Engineer: The target is an S-type pyocin domain-containing protein from Bacteroidota, possibly just one domain of it.

Target sequence: MGDILESGLVKGKFSGRSFDPSKAGGPIQRLDWKSVKIEQRGIEIVKKHLSRFGKSSQNEKAVKRLEDILTGKTNITDYDKRFYTHELREYERYQALGIPDNVNDSKTWENAHSATLEDYQIHETKTPVYHPDTEPTIDDLLNEY

Starting minibinder: MKKEVFELFKEELKKAIEKARKDGKYKQSKELKEVFKKIRKYLEENGLDPRKELRKLLEEVFK

Predicted complex (target, then binder):
């Protein structure tokens, strides 16, 4: 049954990730993260989407950056633009799939996440989505795992 | 913990953390979850304090 693991999977041209495009919540778009404006409503959607994944210090720190950008406490970076647009677009894919907001399914994430990276032409190593300041501390890891 | 086991767990933990960084989401890393679970199980079976010993390991990984 080796072809079941590979059947229907494609390798993302930009992300290098394998995913099932029929389970990714719609076709790959050609989107641009550079011209984004962070808005309170968008942050609320990001928080809702991220809540399905459980407590995560990295996501909490990333959201705090968005909130601080909105209130003028820090300056927006390309990391923030990529994170914000990525999470909003990934949520749209979950909506298109009909996945309830409180459901965390790893295969759904793998497909939607990978397709979202392709939407924005992102390779995570070359063009990170998370700002370096969101890196978990030792205490964060001890508490989360 | 014996030095040989400590070095083995340190290397496994280092690799899993590097992969989680590369993948961009620590919380969804299966490798990191499994390595922590393996180390915690060993520590519990050997009567060692998991938080104390894991901190030592992580301090070496983040050195």
């Amino acid at each position: 049954m080796g072809d079941i693991l590979e059947s229907g999977l494609v390798k993302g041209k930009f992300s290098g990730r394998s995913f099932d495009p029929s389970k990714a919540g719609g076709p790959i778009q050609r989107l641009d993260w550079k011209s984004v404006k962070i808005e309170q409503r968008g942050i609320e959607i990001v928080k809702k989407h991220l809540s399905r994944f459980g407590k995560s210090s990295q996501n909490e720190k990333a959201v705090k950056r968005l909130e601080d950008i909105l209130t003028g406490k820090t300056n927006i970076t390309d990391y923030d633009k990529r994170f914000y647009t990525h999470e909003l677009r990934e949520y749209e894919r979950y909506q298109a799939l009909g996945i309830p907001d409180n459901v965390n399914d790893s295969k759904t994430w793998e497909n939607a996440h990978s397709a979202t990276l392709e939407d924005y032409q992102i390779h995570e190593t070359k063009t990170p989505v998370y700002h370096p300041d969101t890196e978990p501390t030792i205490d964060d890891l001890l508490n989360e795992y | 913990m014996k030095k040989e086991v400590f070095e083995l767990f340190k290397e496994e933990l280092k690799k899993a953390i590097e992969k989680a960084r590369k993948d961009g989401k620590y919380k969804q890393s299966k490798e990191l979850k499994e390595v922590f679970k393996k180390i915690r199980k060993y520590l519990e079976e050997n009567g060692l304090d998991p938080r104390k010993e894991l901190r030592k390991l992580l301090e070496e990984v983040f050195k």

Analyst: All structures and binding effects here are computed rather than measured, so they may be mistaken.

Engineer: The first round is p.Lys22Phe, in the binder's first helix, where the lysine only grazes target Glu124 and Thr125. What happens?

Analyst: Predicted stability is essentially unchanged, so the starting sequence remains the working design. The ring brushes those residues plus target Arg17 and His123, apparently finding nowhere to settle.

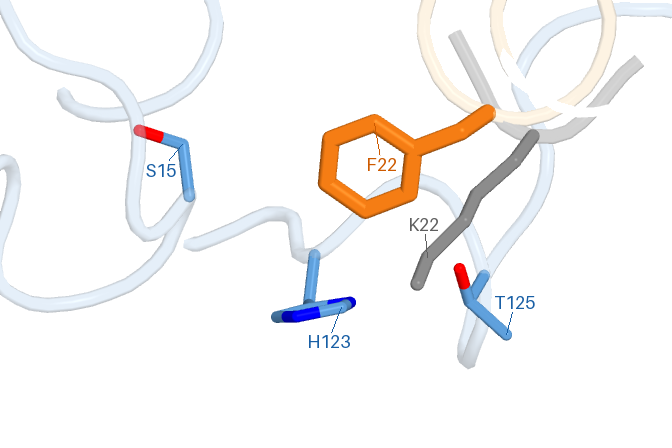
The p.Lys22Phe change near target Ser15, His123 and Thr125, with the old side chain gray, the new one orange and target residues blue. Throughout, dashed lines are the polar contacts of just the one model drawn; the text goes by what most predictions agree on, which may be fewer bonds.

Engineer: What about p.Arg55Ser? This third-helix arginine forms a salt bridge with target Asp139 and rests against target Leu142.

Analyst: It is expected to make little difference and is not kept. Serine loses the bridge and hardly reaches Leu142, while binder Leu54 gains contact there. The bridge may be exposed enough that water replaces it cheaply.

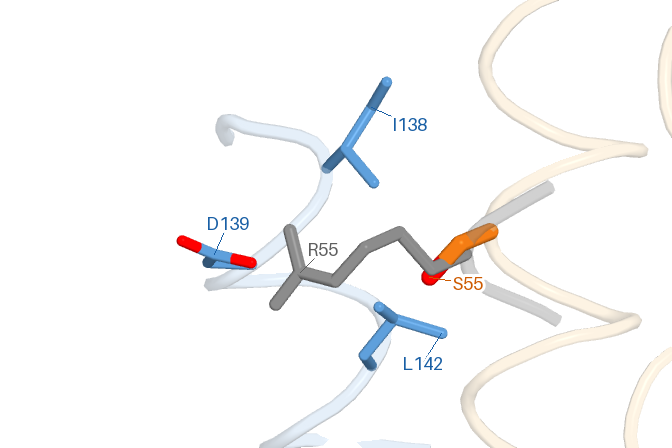
The p.Arg55Ser change with target Ile138, Asp139 and Leu142.

Engineer: And p.Gly24Phe, in the binder's loop? The glycine lightly touches target Gln58, Glu124 and Tyr130.

Analyst: The prediction is neutral, so glycine stays. Phenylalanine lies against target Val129 and Tyr130, but that gain may be offset by losing glycine's backbone freedom.

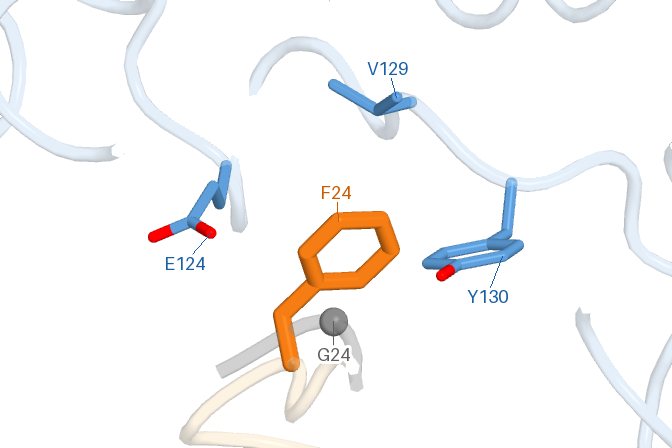
The p.Gly24Phe change with target Glu124, Val129 and Tyr130.

Engineer: Further along the loop, Gln28 sits against target Phe53 and Trp109. How does p.Gln28His fare?

Analyst: It is predicted to stabilize the complex and enters the working design. Histidine keeps both contacts and adds a hydrogen bond to Trp109. A flat, polar ring plausibly suits these aromatic neighbors better than a flexible amide.

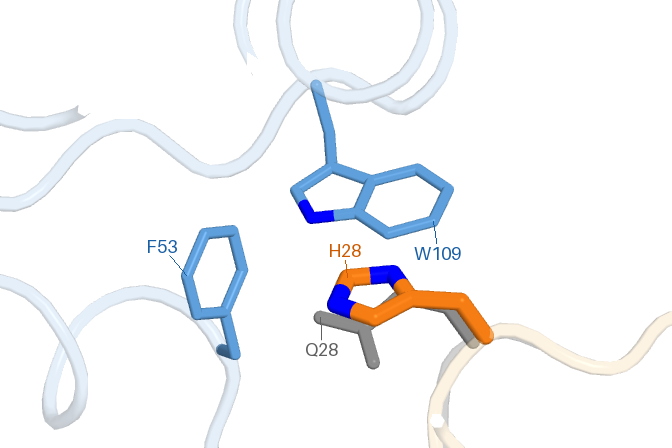
The p.Gln28His change with target Phe53 and Trp109.

Engineer: Next is p.Leu54Lys, in the third helix, where leucine just brushes target Leu142.

Analyst: No real shift is predicted, and leucine stays. Lysine hydrogen-bonds to the backbone of target Tyr145, but binder Arg40 and Arg51 lose polar contacts nearby, so it looks like an even trade.

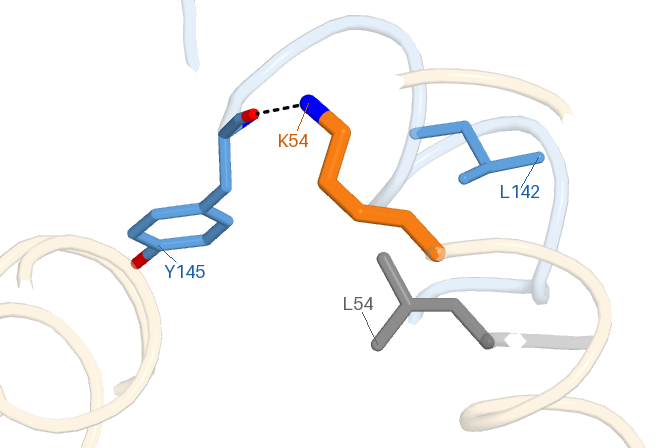
The p.Leu54Lys change with target Leu142 and Tyr145.

Engineer: Arg21, in the first helix, makes a salt bridge with target Glu135. What does p.Arg21Ile do?

Analyst: It is expected to hurt, so arginine stays. Isoleucine cannot pair with the acid and scarcely reaches it. Binder Tyr26 also loses its contacts with Glu135 and its backbone bond to target Gln58, suggesting that the bridge helps seat the loop.

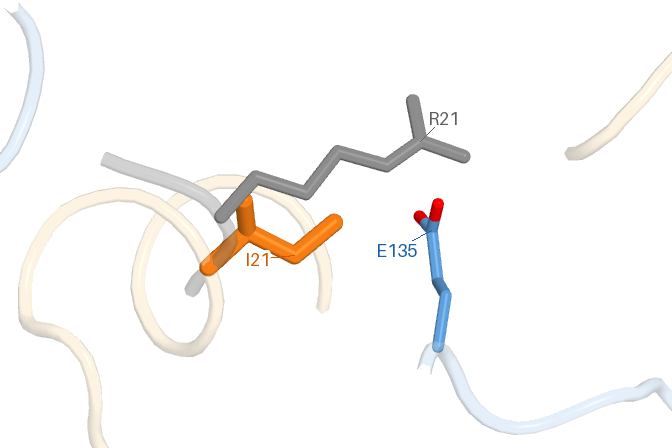
The p.Arg21Ile change with target Glu135.

Engineer: Now p.Lys25Asp/p.Lys27Ala, both in the loop. Lys25 pairs with target Glu87 and leans on target Trp109 and Tyr130. Lys27 lies along target Phe53, Gly54 and Ser56, and hydrogen-bonds to the backbone of target Lys55.

Analyst: Together they are predicted to stabilize the complex, and both join the working design. Asp25 keeps the Tyr130 contact, though it sits near the similarly charged target Glu124. Ala27 makes a backbone hydrogen bond to target Gln58, and binder Lys22 and Asp23 engage target Thr125, while binder His28 loses its bond to Trp109. Shorter side chains may let the loop reseat, but neither change can be credited alone.

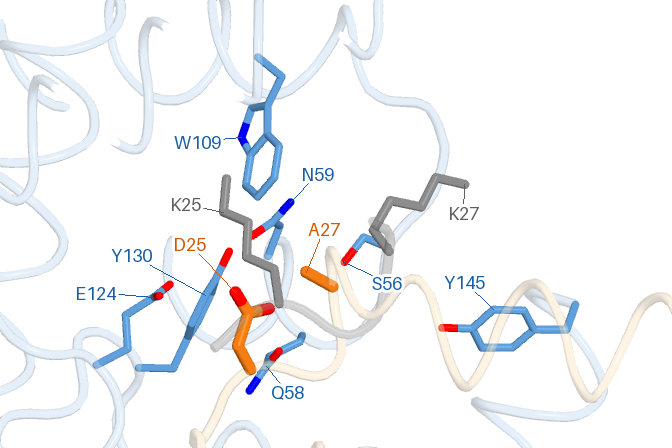
The p.Lys25Asp/p.Lys27Ala changes with target residues including Gln58, Trp109, Glu124 and Tyr130.

Engineer: What about p.Val5Ala, at a first-helix position with no lasting contact with the target?

Analyst: Predicted binding holds level, and valine stays. Alanine is also away from the interface. The bond from binder His28 to target Trp109 reappears, which this distant change does not readily explain.

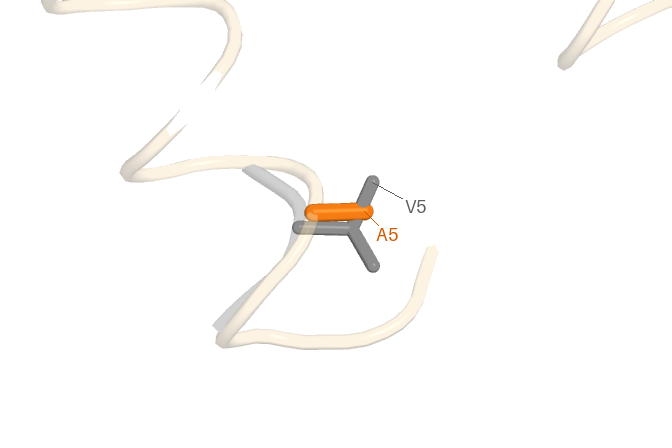
The p.Val5Ala change, with the old binder overlaid on the new pose and no target residue near enough to draw.

Engineer: In the second helix, Phe36 rests on target Tyr145. How about p.Phe36Ile?

Analyst: It is expected neither to help nor to hurt, and is set aside. Isoleucine still meets Tyr145, while binder Lys33 gains contact with that residue and binder Tyr26 and Leu32 lose theirs. A nonaromatic hydrophobe seems adequate here.

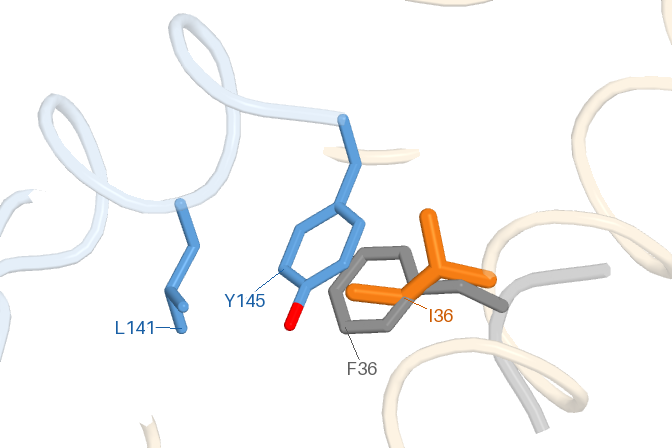
The p.Phe36Ile change with target Leu141 and Tyr145.

Engineer: Then p.Leu32Trp/p.Arg51Val. Leu32, in the second helix, touches target Tyr145. Arg51, in the third, lies against target Leu142 and hydrogen-bonds to target Asn143.

Analyst: The pair is predicted to destabilize the complex greatly and is dropped. Tryptophan reaches target Leu141 as well as Tyr145, while valine loses the hydrogen bond and only skims Leu142. The binder also lets go of target Thr125. The bulky ring may displace it, though this round cannot separate the two changes.

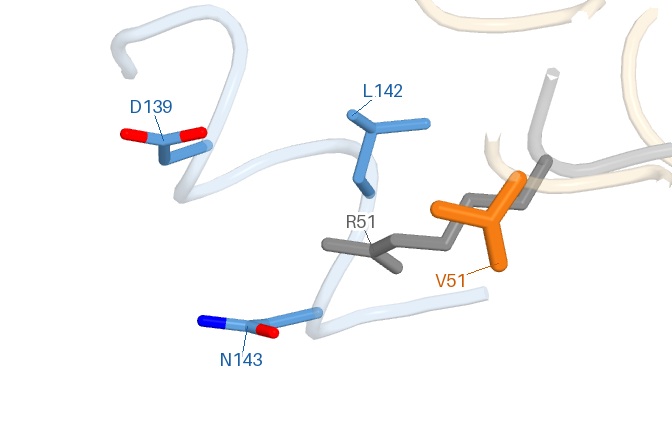
The p.Arg51Val change with target Asp139, Leu142 and Asn143.

Engineer: What does the reversal p.His28Gln do in the altered loop? Histidine currently sits against target Phe53 and Trp109.

Analyst: Going back is expected to hurt, so histidine stays. Glutamine touches the same residues, so the contacts alone do not explain it, but the result again suggests that the ring fits better.

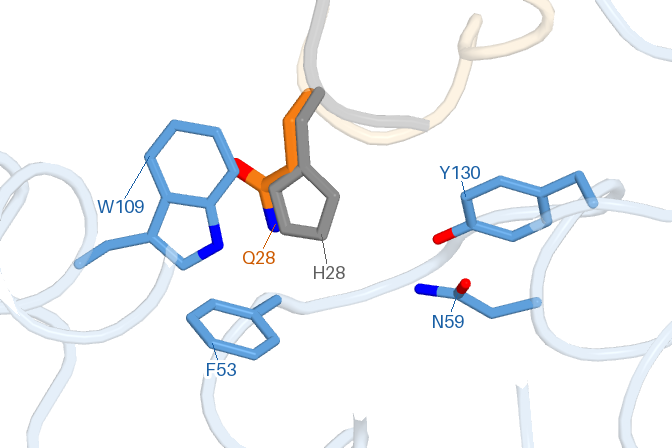
The p.His28Gln change with target Phe53, Asn59, Trp109 and Tyr130.

Engineer: And p.Arg55Ala, at the arginine that bridges to target Asp139 and touches target Leu142?

Analyst: Predicted stability hardly moves, and the change is not adopted. Like serine, alanine gives up the bridge and most of the Leu142 contact, so this arginine appears dispensable.

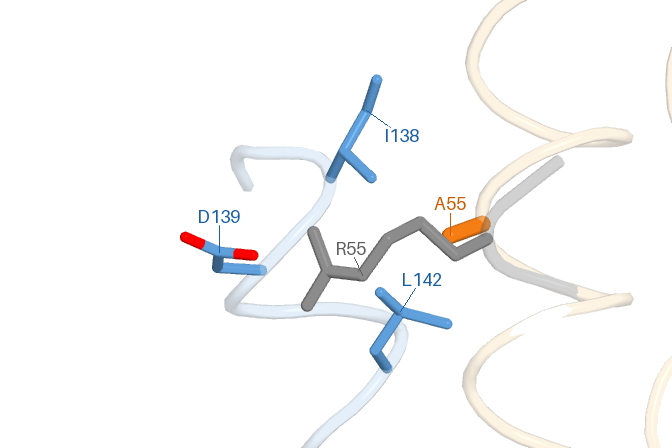
The p.Arg55Ala change with target Ile138, Asp139 and Leu142.

Engineer: Next comes p.His28Leu, again at the position facing target Phe53 and Trp109.

Analyst: This is predicted to destabilize the complex severely, so histidine remains. Leucine reaches both aromatics, but binder Asp23 and Gly24 lose hydrogen bonds to target Thr125 and Gln58, respectively. A branched, nonpolar side chain may seat the loop poorly, as both polar residues do better here.

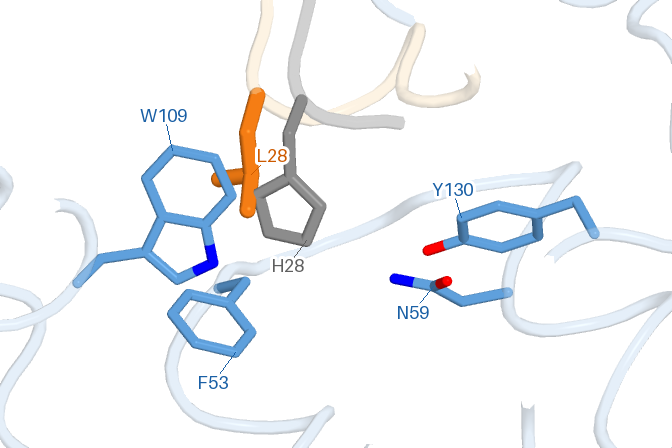
The p.His28Leu change with target Phe53, Asn59, Trp109 and Tyr130.

Engineer: How about p.Arg21Leu/p.Leu32Lys? Arg21 pairs with target Glu135, and Leu32 rests against target Tyr145.

Analyst: They are expected to hurt badly, and neither is kept. Leu21 touches Glu135 without a salt bridge, while Lys32 leaves Tyr145 and merely grazes target Glu144. Binder contacts with target Thr125 and Gln58 are lost too. Both the missing charge pair and the missing hydrophobic contact could contribute.

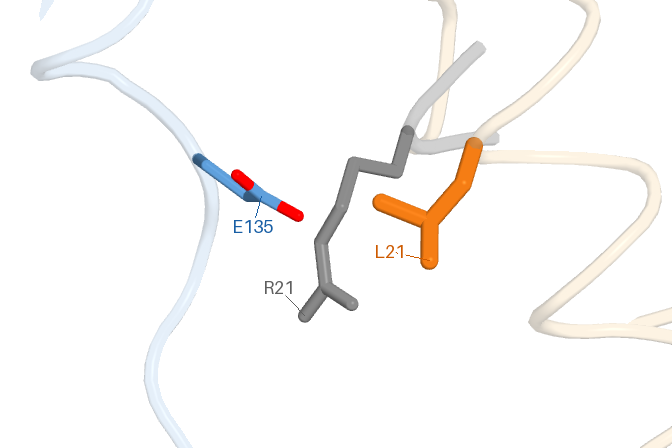
The p.Arg21Leu change with target Glu135.

Engineer: Now p.Arg51Ile, where arginine touches target Leu142 and hydrogen-bonds to target Asn143.

Analyst: The predicted effect is negligible, and arginine stays. Isoleucine loses the bond and makes only glancing contact with Leu142. Since it resembles valine, this points toward tryptophan as the main problem in p.Leu32Trp/p.Arg51Val, without proving it.

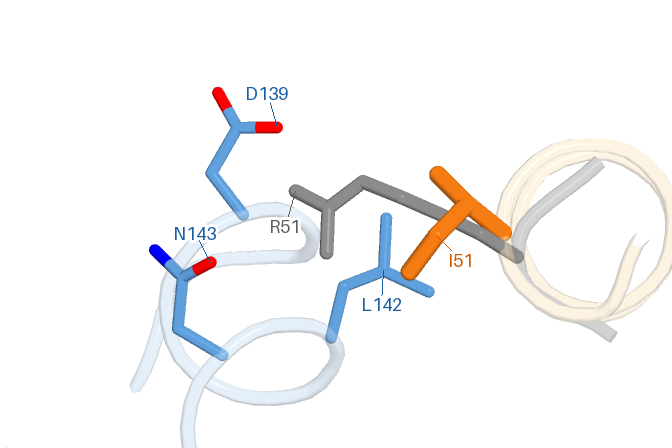
The p.Arg51Ile change with target Asp139, Leu142 and Asn143.

Engineer: What about p.Tyr26Phe? This loop tyrosine nestles against target Gln58, Glu135 and Pro136 and hydrogen-bonds to Glu135. Backbone hydrogen bonds also link it to Gln58 and target Tyr145.

Analyst: It is expected to help and becomes part of the working design. Phenylalanine keeps the packing and backbone bonds, giving up the side-chain bond to Glu135, while binder Arg21 gains contact with that acid. Perhaps the hydroxyl's bond does not repay the cost of stripping away its water.

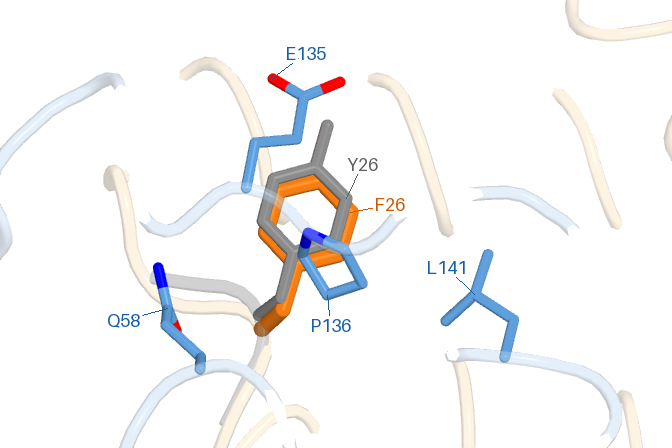
The p.Tyr26Phe change with target Gln58, Glu135, Pro136 and Leu141.

Engineer: And p.Leu54Met, at the leucine that brushes target Leu142?

Analyst: Stability is predicted to stay much the same, so leucine remains. Methionine makes fuller contact with Leu142, but binder Phe26 loses its backbone bond to target Tyr145, possibly canceling the gain.

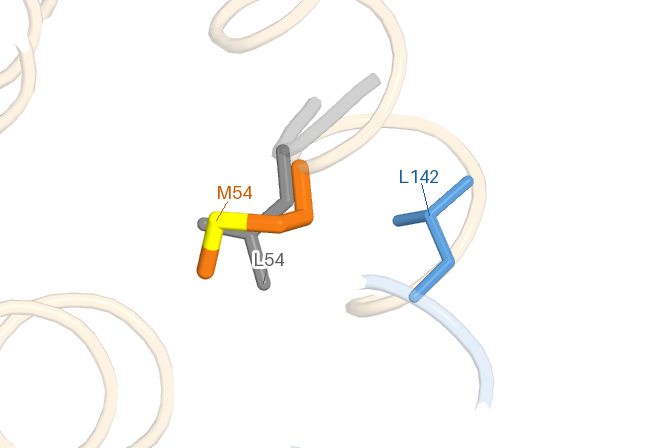
The p.Leu54Met change with target Leu142.

Engineer: Asp23, at the end of the first helix, now makes only light contact with target Glu124 and Thr125. What does p.Asp23Gln do?

Analyst: No meaningful effect is predicted, and aspartate stays. Glutamine skims the same residues and target Arg17, so the charge at this position seems to matter little.

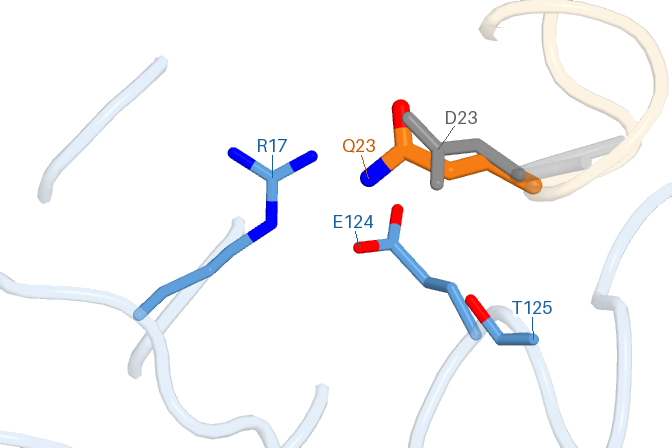
The p.Asp23Gln change with target Arg17, Glu124 and Thr125.

Engineer: What about p.Leu32Phe, replacing the leucine against target Tyr145?

Analyst: It is predicted to destabilize the complex and is not kept. The ring adds contact with target Leu141, but binder Phe26 loses its packing against target Gln58 and its backbone bond to Tyr145, and binder Arg40 stops leaning on Tyr145. As with tryptophan, extra bulk probably disturbs the neighbors.

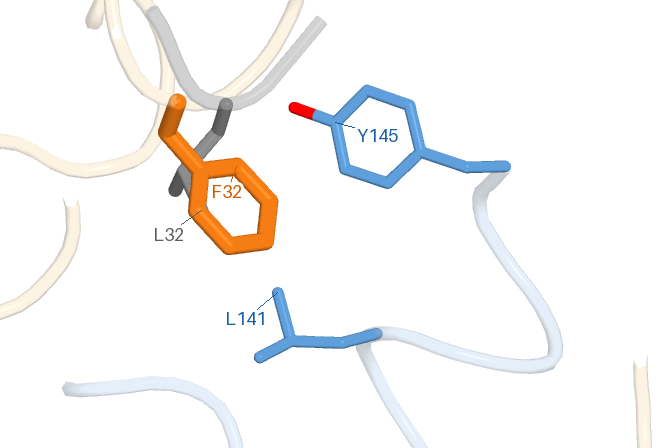
The p.Leu32Phe change with target Leu141 and Tyr145.

Engineer: Which design comes out best overall?

Analyst: The one carrying p.Lys25Asp/p.Tyr26Phe/p.Lys27Ala/p.Gln28His, all in the loop. It is predicted to form a far more stable complex than the starting design, and its interface is modeled with confidence.

Final sequence: MKKEVFELFKEELKKAIEKARKDGDFAHSKELKEVFKKIRKYLEENGLDPRKELRKLLEEVFK

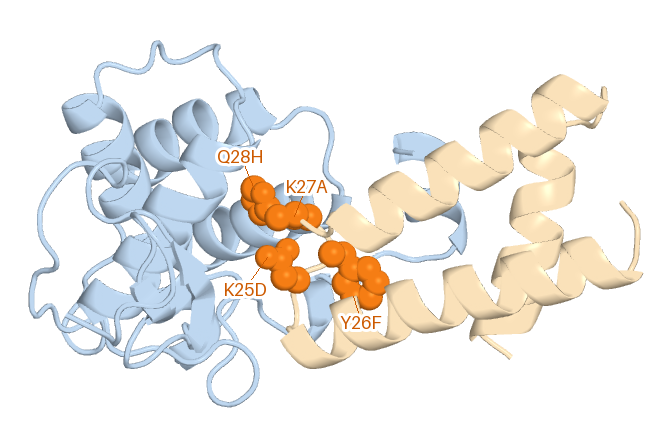
The whole final complex, with the target pale blue, the binder pale orange and the side chains that differ from the start as orange spheres.

Engineer: So what does this target want from a binder?

Analyst: The predictions favor a closely seated loop with backbone hydrogen bonds to target Gln58. They prefer phenylalanine at binder position 26, against target Gln58, Glu135 and Pro136, and histidine's polar ring at 28, against target Phe53 and Trp109. The shorter Asp25 and Ala27 are favored as a pair. Beside the loop, binder Arg21 appears to need its charge for target Glu135, and position 32 suits a modest hydrophobe, leucine, against target Tyr145.

Binder position 36 accepts phenylalanine or isoleucine. Binder Leu58 and Phe62 cover target Ile138 and Leu141, and binder Arg40 holds Tyr145, but their importance is untested. Binder positions 22, 23, 24, 51, 54 and 55 tolerate the single changes tried, with no predicted gain.

The predictions argue against leucine or glutamine at binder position 28, nonpolar replacements for Arg21, and large rings at 32, with lysine there also suspect. Above all, they favor preserving the loop's fit over adding contacts around it.